User: The target is a bacterial DUF3617 family protein.

Target sequence: MKLGLIVTILISMSSIAYADYTVKNVYRFDNIDMIKSTDSSSIISLTVNGFSEDSNGNKATSKCLVDVVKGTISGHCEAIDQDGDIEYSTVNRNMSEGNVGILQRTGGTGKYANKTSVCEYTVELTDFKVGVGYLTASCKE

Starting minibinder sequence: MSRRASLRAQIKKVAKRMSSDVVDELEDIFDEFVDRLERDDDVESVFRDLLDKLSRFAEDNNLSAKDRNVLFDLLLIVISNESYIDGDFFDDN

A model of the two together, with the target as the first chain:
């Protein structure tokens, strides 16, 4: 009789669902600075320090230097993990489009040498009075 | 559409989960501080004063953590984007 129905469901769910890893990051704004530009807009510069844990068990401290220009955040990050290995990345978010941005791992040292990935990150919480935030990311290598 | 109408549209888009009364008050707050930017007030002073005003606004309206995140994003959007600051208002200079 018909026994194939059960096997199909289990295989399909396991093969479709998953990014290579996930990240949780708690961060703080340690410096916010501003200048004007020639088109009367302001350029906002942010120093952002954080701590992350990923689904592979790596823990890191991170530092990002980012700018906000015309509602777009962009910048560069360095993260140093528990083994002293370094990950380099870029971040980009059009803030007018929402709380989701892109982090691209561009390489590093040790276990991150010759490694690239693309992450969608979501800014989950910001306490702007205290100057701290929390984001999550889904990453594919 | 005027630049202030564009600012109000952006506030409504980003703050779409807030009640209309809260959004109206938020629009009034941003109008005040955009007026200061148009007068060439120091942008760092405008940023600090607006941050403080939004912090009190969030407390007074019991805003959630998600809604407070939206206020910070709006602050950064408005300060960083000349398209919401109406250049037509330096009339008669």
């Amino acid at each position: 009789m018909k026994l194939g129905l059960i096997v199909t469901i289990l295989i399909s769910m396991s093969s479709i669902a998953y990014a290579d890893y996930t990240v949780k990051n708690v961060y703080r704004f340690d410096n916010i600075d501003m200048i004007k530009s020639t088109d009367s807009s302001s350029i906002i510069s942010l120093t952002v320090n954080g701590f992350s844990e990923d689904s592979n068990g790596n823990k890191a401290t991170s530092k990002c230097l980012v700018d906000v220009v015309k509602g777009t955040i962009s910048g560069h990050c360095e993260a140093i993990d528990q083994d002293g290995d370094i990950e380099y990345s870029t971040v980009n978010r059009n803030m007018s489009e929402g709380n989701v941005g892109i982090l691209q791992r561009t390489g590093g040292t040790g276990k991150y040498a010759n490694k690239t990935s693309v992450c969608e990150y979501t800014v989950e919480l910001t306490d702007f009075k205290v100057g701290v935030g929390y984001l999550t990311a889904s990453c594919k290598e | 559409m005027s630049r202030r109408a564009s600012l109000r549209a952006q506030i409504k888009k980003v703050a779409k989960r807030m009640s209309s009364d809260v959004v109206d008050e938020l629009e009034d707050i941003f109008d005040e501080f955009v007026d200061r930017l148009e007068r060439d007030d120091d942008v760092e002073s405008v940023f600090r004063d607006l941050l403080d005003k939004l912090s009190r606004f969030a407390e007074d309206n019991n805003l959630s953590a998600k809604d407070r995140n939206v206020l910070f994003d709006l602050l950064l959007i408005v300060i960083s984007n000349e398209s919401y600051i109406d250049g037509d208002f330096f009339d008669d200079n």

Model: All structures and binding changes discussed here are computational predictions, unconfirmed by measurement.

User: Does the variant with binder edits Asn69Val and Glu82Tyr undermine what the starting design already does well?

Model: No, it is predicted to build on it, and it becomes the template, the best design so far. In helix 4, Asn69 hydrogen-bonds to target Thr126, whereas valine rests against target Val123 and Leu125. Loop residue Glu82 lies near the like-charged target Asp39; tyrosine removes that pairing and makes a backbone hydrogen bond with target Ser41. Nonpolar contact and reduced repulsion may both help, but their effects cannot be separated.

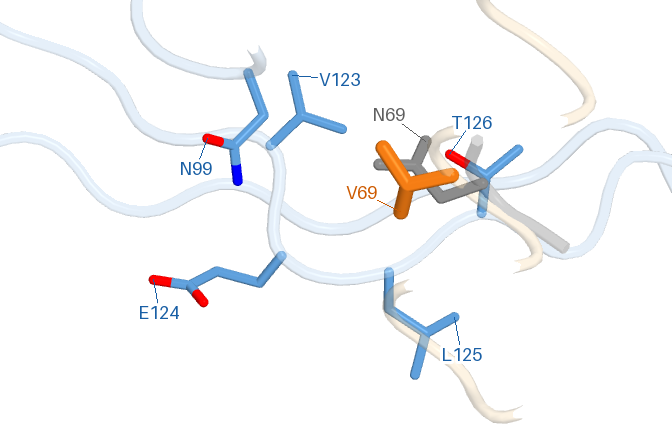
Asn69Val, with the old side chain gray, the new one orange, and target residues including Val123, Leu125 and Thr126 blue. Dashes in these pictures mark polar contacts in a single prediction; a bond that most other predictions lack is treated as absent in the text.

User: What is your best estimate for Asp73Asn: does it strengthen, weaken or preserve binding?

Model: It weakens predicted binding, so the template stays. Asp73, in helix 4, forms a salt bridge with target Arg93 and touches target Met95. Asparagine keeps the Met95 contact and hydrogen-bonds to Arg93 and the target's Gly98 backbone. These neutral bonds, even with new contacts elsewhere, apparently cannot replace the charge pair.

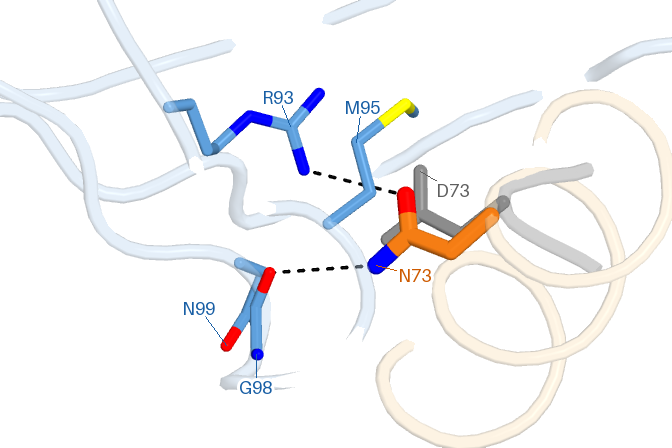
Asp73Asn beside target Arg93, Met95 and Gly98.

User: Characterise the binding outcome of Phe72Gly with Ser80Thr.

Model: Greatly impaired binding is predicted, and neither helix 4 edit is kept. Phe72 nestles against target Phe29, Thr126 and Phe128, while glycine only grazes the last two. Ser80 contacts target Ile44, Val68 and the Gly71 backbone; threonine retains Ile44 and bonds through its backbone to target Ser42. The binder shifts, and its Val43 and Phe47 lose their hold on the target's Ile32 and Met34 patch. Losing the aromatic ring is a plausible cause, though neither edit is isolated.

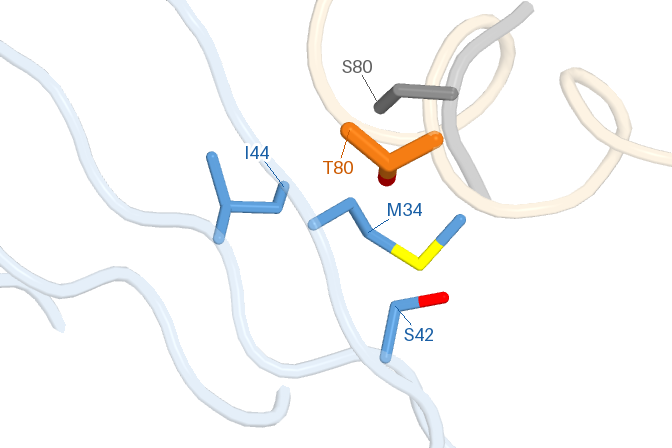
Ser80Thr near target Met34, Ser42 and Ile44, with the old binder overlaid on the new pose.

User: Evaluate the effect of Tyr82Leu on affinity.

Model: There is no discernible effect on predicted affinity, and Tyr82 stays. Either residue hydrogen-bonds to target Ser41 through the binder's loop backbone, which suggests that the aromatic ring is dispensable here.

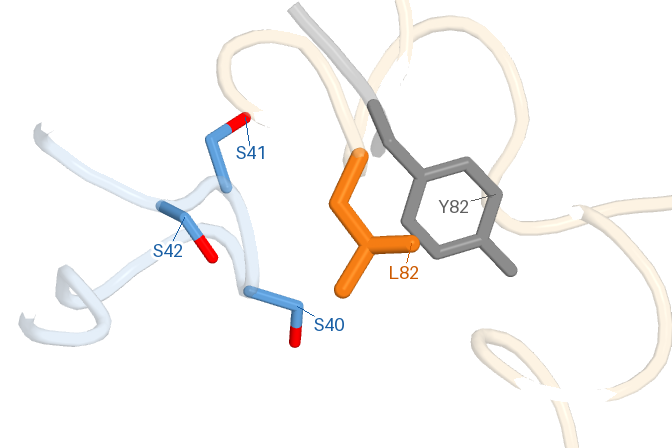
Tyr82Leu beside target Ser40, Ser41 and Ser42.

User: Give a verdict on Ser83Gly: tighter, looser or the same binding?

Model: The same, as modelled, so the edit is not carried forward. Loop residue Ser83 only brushes target Asp39. Glycine makes a backbone hydrogen bond with target Ser40, without evident benefit.

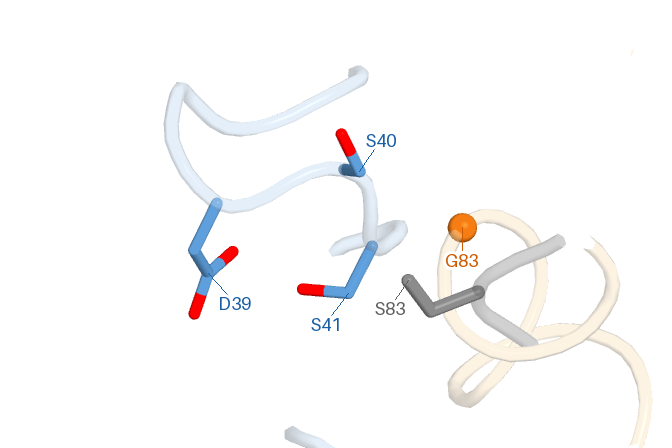
Ser83Gly beside target Asp39, Ser40 and Ser41.

User: Does Leu54Met undermine what the template does well?

Model: No, it keeps pace in the predictions, and the template is unchanged. Leu54, in helix 3, scarcely reaches target Phe128 in this template. The longer, flexible methionine lies against that ring, but the fuller contact brings no clear gain.

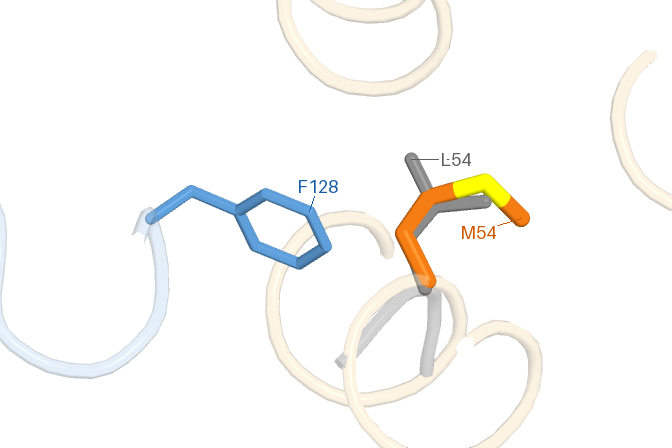
Leu54Met beside target Phe128.

User: Would you estimate that Leu54Tyr strengthens, weakens or preserves binding?

Model: It weakens binding, by this computed estimate, so Leu54 stays. Like methionine, tyrosine makes fuller contact with target Phe128, so contact alone does not explain the loss. Perhaps a rigid, bulky ring with a polar hydroxyl fits this part of helix 3 less well than leucine or methionine.

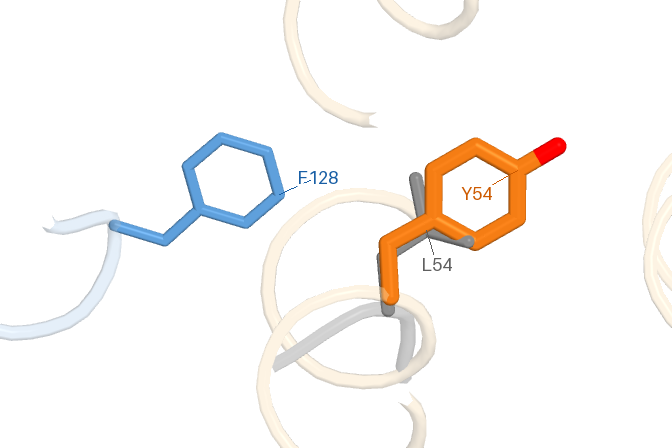
Leu54Tyr beside target Phe128.

User: How would you characterise binding after Asp73Glu?

Model: It is predicted to be impaired, and Asp73 stays. Glutamate retains both the salt bridge to target Arg93 and the contact with target Met95, so the contacts offer no explanation. Together with the asparagine variant, this suggests that the site prefers a negative charge on a short side chain.

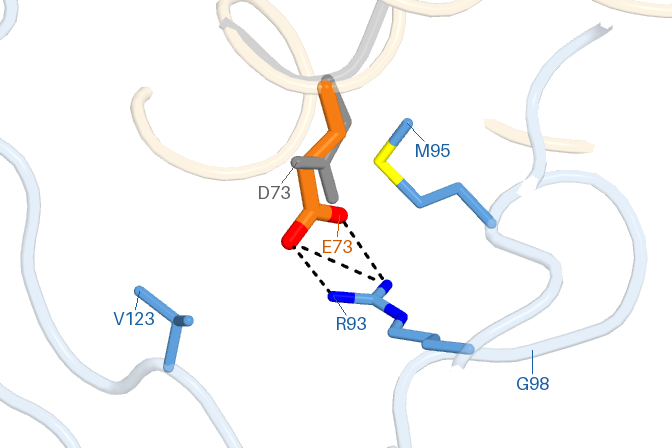
Asp73Glu among target Arg93, Met95, Gly98 and Val123.

User: What effect does Arg3Lys have on affinity?

Model: Predicted affinity increases, and this variant becomes the template. Position 3 lies in helix 1, and neither of these positively charged residues makes a lasting contact with the target. The interface contacts do not account for the gain.

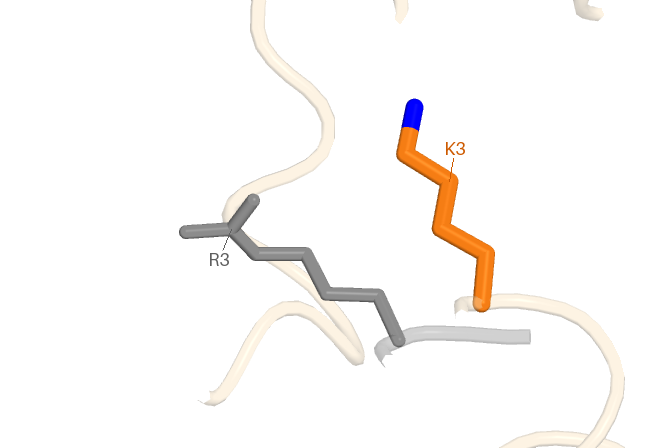
Arg3Lys, with no target residue close enough to be drawn.

User: What is the verdict on Ala65Leu: tighter, looser or the same?

Model: Tighter, by prediction, and Leu65 joins the template. In helix 4, Ala65 touches only target Leu125. Leucine extends along target Leu125, Thr126 and Asp127, and its backbone hydrogen-bonds to that of Thr126. Meanwhile, binder Arg68 gains contact with target Phe128 as binder Ser55 loses it. The larger nonpolar side chain probably helps by covering more of this target strand.

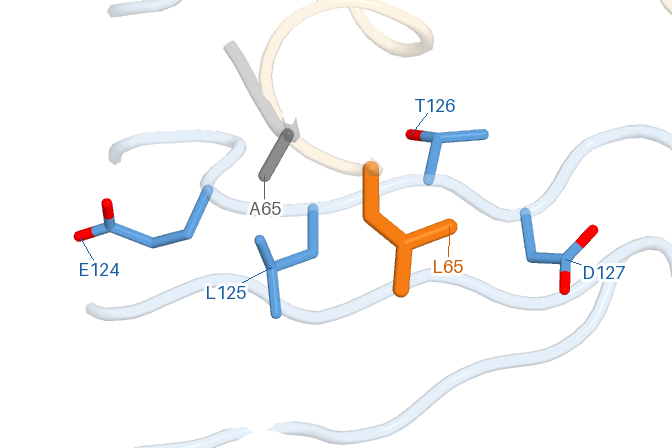
Ala65Leu alongside target Glu124, Leu125, Thr126 and Asp127.

User: Does combining Gln10Met with Phe72Gly undermine the template's strengths?

Model: Yes, it is predicted to undermine them, and both edits are dropped. In helix 1, Gln10 hydrogen-bonds to target Ser96, while methionine finds no stable partner. Gly72 gives up target Phe29 and Thr126 and hardly meets Phe128, and binder Leu76 loses target Ile44. Both variants containing Gly72 fare worse, which points to the ring's importance, although each carries another edit.

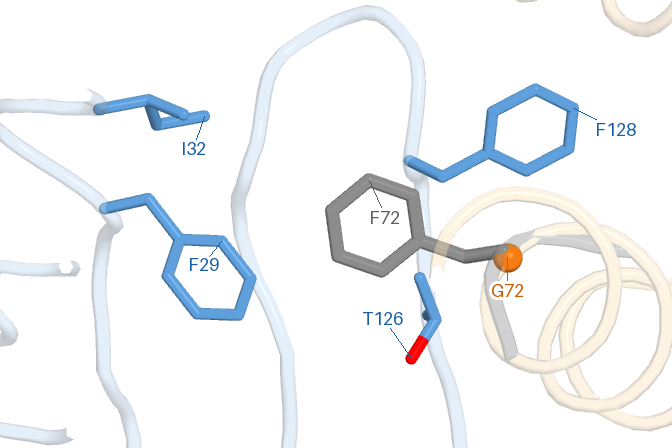
Phe72Gly among target Phe29, Ile32, Thr126 and Phe128.

User: By your best estimate, does Asp73Ile with Ile77Leu strengthen, weaken or preserve binding?

Model: It weakens predicted binding greatly, so the template stands. Both original helix 4 residues touch target Met95, and Asp73 also pairs with target Arg93. The variant cannot be placed reliably on the target, so its contacts are unknown. Isoleucine cannot form the salt bridge, a likely liability, but Leu77 may also contribute.

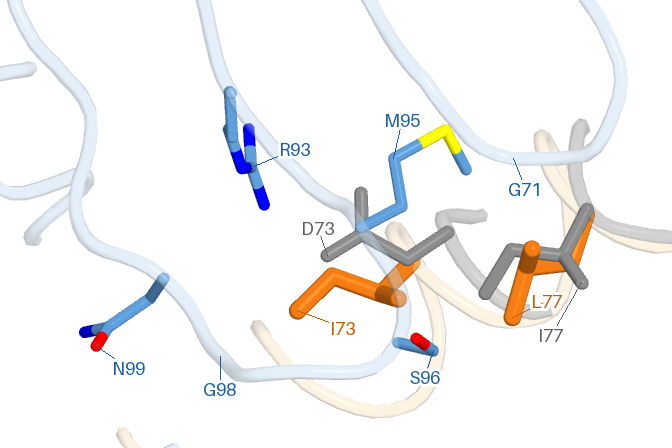
Asp73Ile and Ile77Leu, with target residues including Arg93, Met95 and Ser96.

User: Characterise the outcome of Arg68Met.

Model: Modelled binding is unchanged, and Arg68 stays. This helix 4 arginine leans on target Phe128; methionine does too, and also reaches target Asp127. Both offer a long side chain to the ring, so the positive charge seems unnecessary.

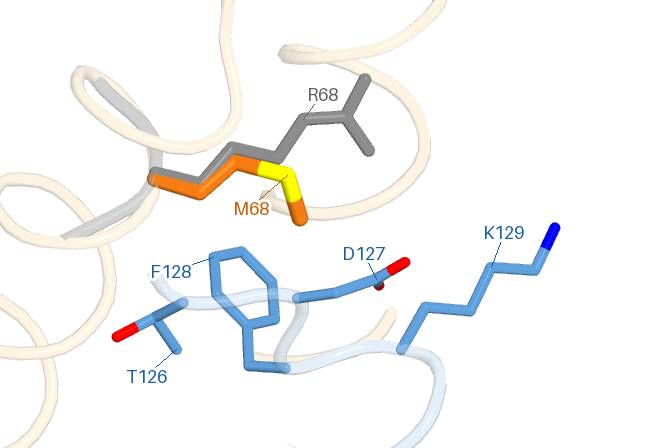
Arg68Met near target Thr126, Asp127, Phe128 and Lys129.

User: Evaluate how Leu76Phe together with Tyr82Leu affects affinity.

Model: Computed affinity decreases, and neither edit is kept. In helix 4, Phe76 meets the same target residues as leucine: Ile44, Val68 and Met95. Tyr82 only skims target Ser40 and Ser41 in this template, while Leu82 touches the first and hydrogen-bonds to the second. Binder Ile79 gains a backbone bond to target Ser42, but binder Gln10 and Lys13 lose their links to target Ser96 and Glu97. Since Tyr82Leu alone is neutral on an earlier template, the bulkier Phe76 is the likelier cause.

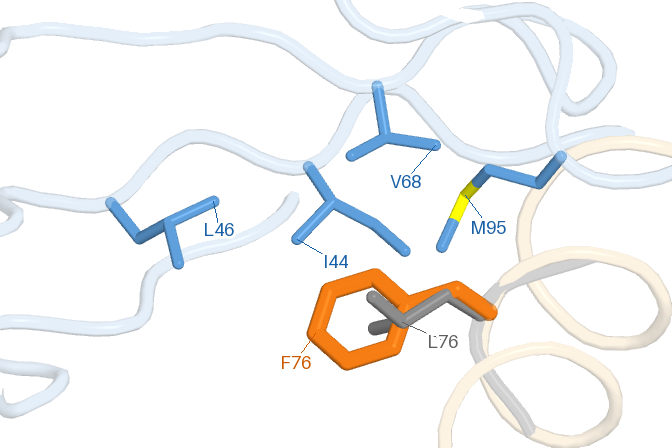
Leu76Phe among target Ile44, Leu46, Val68 and Met95.

User: And your verdict on Asp73Asn in the present template: tighter, looser or the same?

Model: Looser, as predicted for this edit before, so Asp73 remains. The salt bridge to target Arg93 again becomes a hydrogen bond, while contact with target Met95 persists. Binder Gln10, Lys13 and Phe72 also lose target Ser96, Glu97 and Thr126, respectively. The repeated result supports a role for the charge.

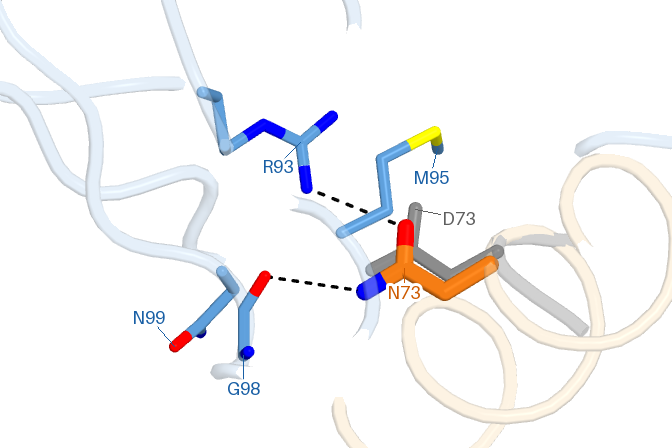
Asp73Asn near target Arg93, Met95, Gly98 and Asn99.

User: Does Phe90Leu undermine what the template achieves?

Model: No, predicted binding keeps pace, and the edit is not adopted. Neither residue at this loop position engages the target consistently. Binder Leu65 loses its packing against target Thr126 at no apparent cost.

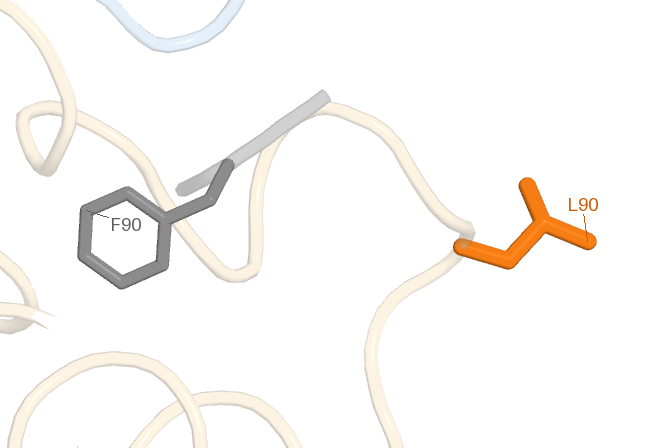
Phe90Leu, with the old binder overlaid on the new pose and no target residue near enough to draw.

User: Would you expect Ser83Gly to strengthen, weaken or preserve binding in this template?

Model: It is expected to preserve it, and Ser83 stays. Here the loop serine hydrogen-bonds to the backbone of target Asp39, whereas glycine has no persistent contact. Binder Leu65 also loses packing against target Thr126, and binder Ser80 its backbone bond with target Lys70. As before, the serine side chain appears to matter little.

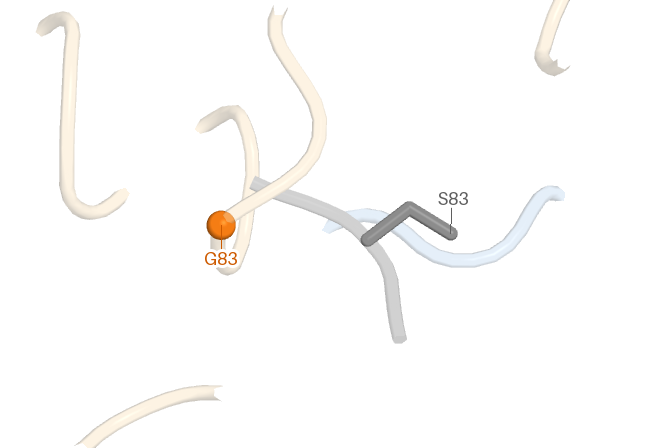
Ser83Gly, with the old binder overlaid on the new pose and no target residue near enough to draw.

User: Which design is best overall?

Model: The template carrying Arg3Lys, Ala65Leu, Asn69Val and Glu82Tyr. It is predicted to bind far better than the starting design, and its interface is modelled with confidence.

Final sequence: MSKRASLRAQIKKVAKRMSSDVVDELEDIFDEFVDRLERDDDVESVFRDLLDKLSRFAEDNNLSLKDRVVLFDLLLIVISNYSYIDGDFFDDN

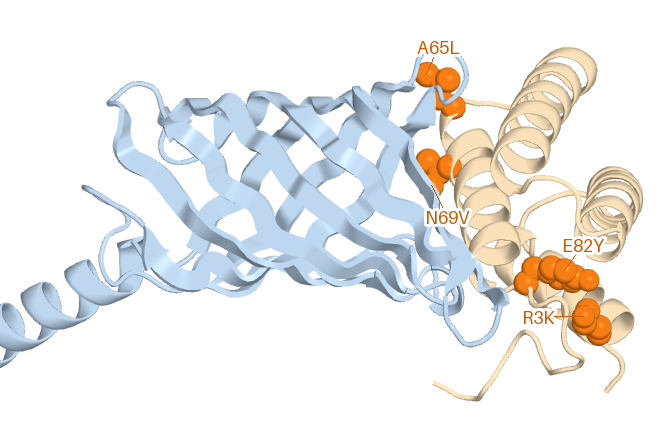
The whole final complex, with the target pale blue, the binder pale orange and side chains that differ from the start as orange spheres.

User: What does this target want from a binder?

Model: The predictions favor a largely nonpolar face on helix 4 with a well-placed charge. Binder Asp73 pairs with target Arg93, and neither asparagine nor glutamate matches it. Leucine is preferred to alanine at 65, along target Leu125 to Asp127. The evidence also supports an aromatic ring at 72, against target Phe29 and Phe128, and leucine at 76, against target Ile44, Val68 and Met95, though it comes from paired edits. Valine at 69 and an uncharged residue at 82, near target Asp39, are likewise favored as a pair.

Around this core, binder Val43 and Phe47 cover target Met34, and binder Leu51, Leu54 and Leu71 surround target Phe128. Binder Gln10 hydrogen-bonds to target Ser96, while binder Lys13, Asp40 and Glu59 form salt bridges with target Glu97, Lys36 and Lys129. Most of these positions are untested. Lysine is favored at binder position 3 for reasons the contacts do not reveal.

The binder tolerates methionine at 54 or 68, leucine at 82 or 90, and glycine at 83, without predicted gain. The predictions argue against replacing Asp73 or placing tyrosine at 54 and, less certainly, against stripping the ring from 72 or enlarging 76.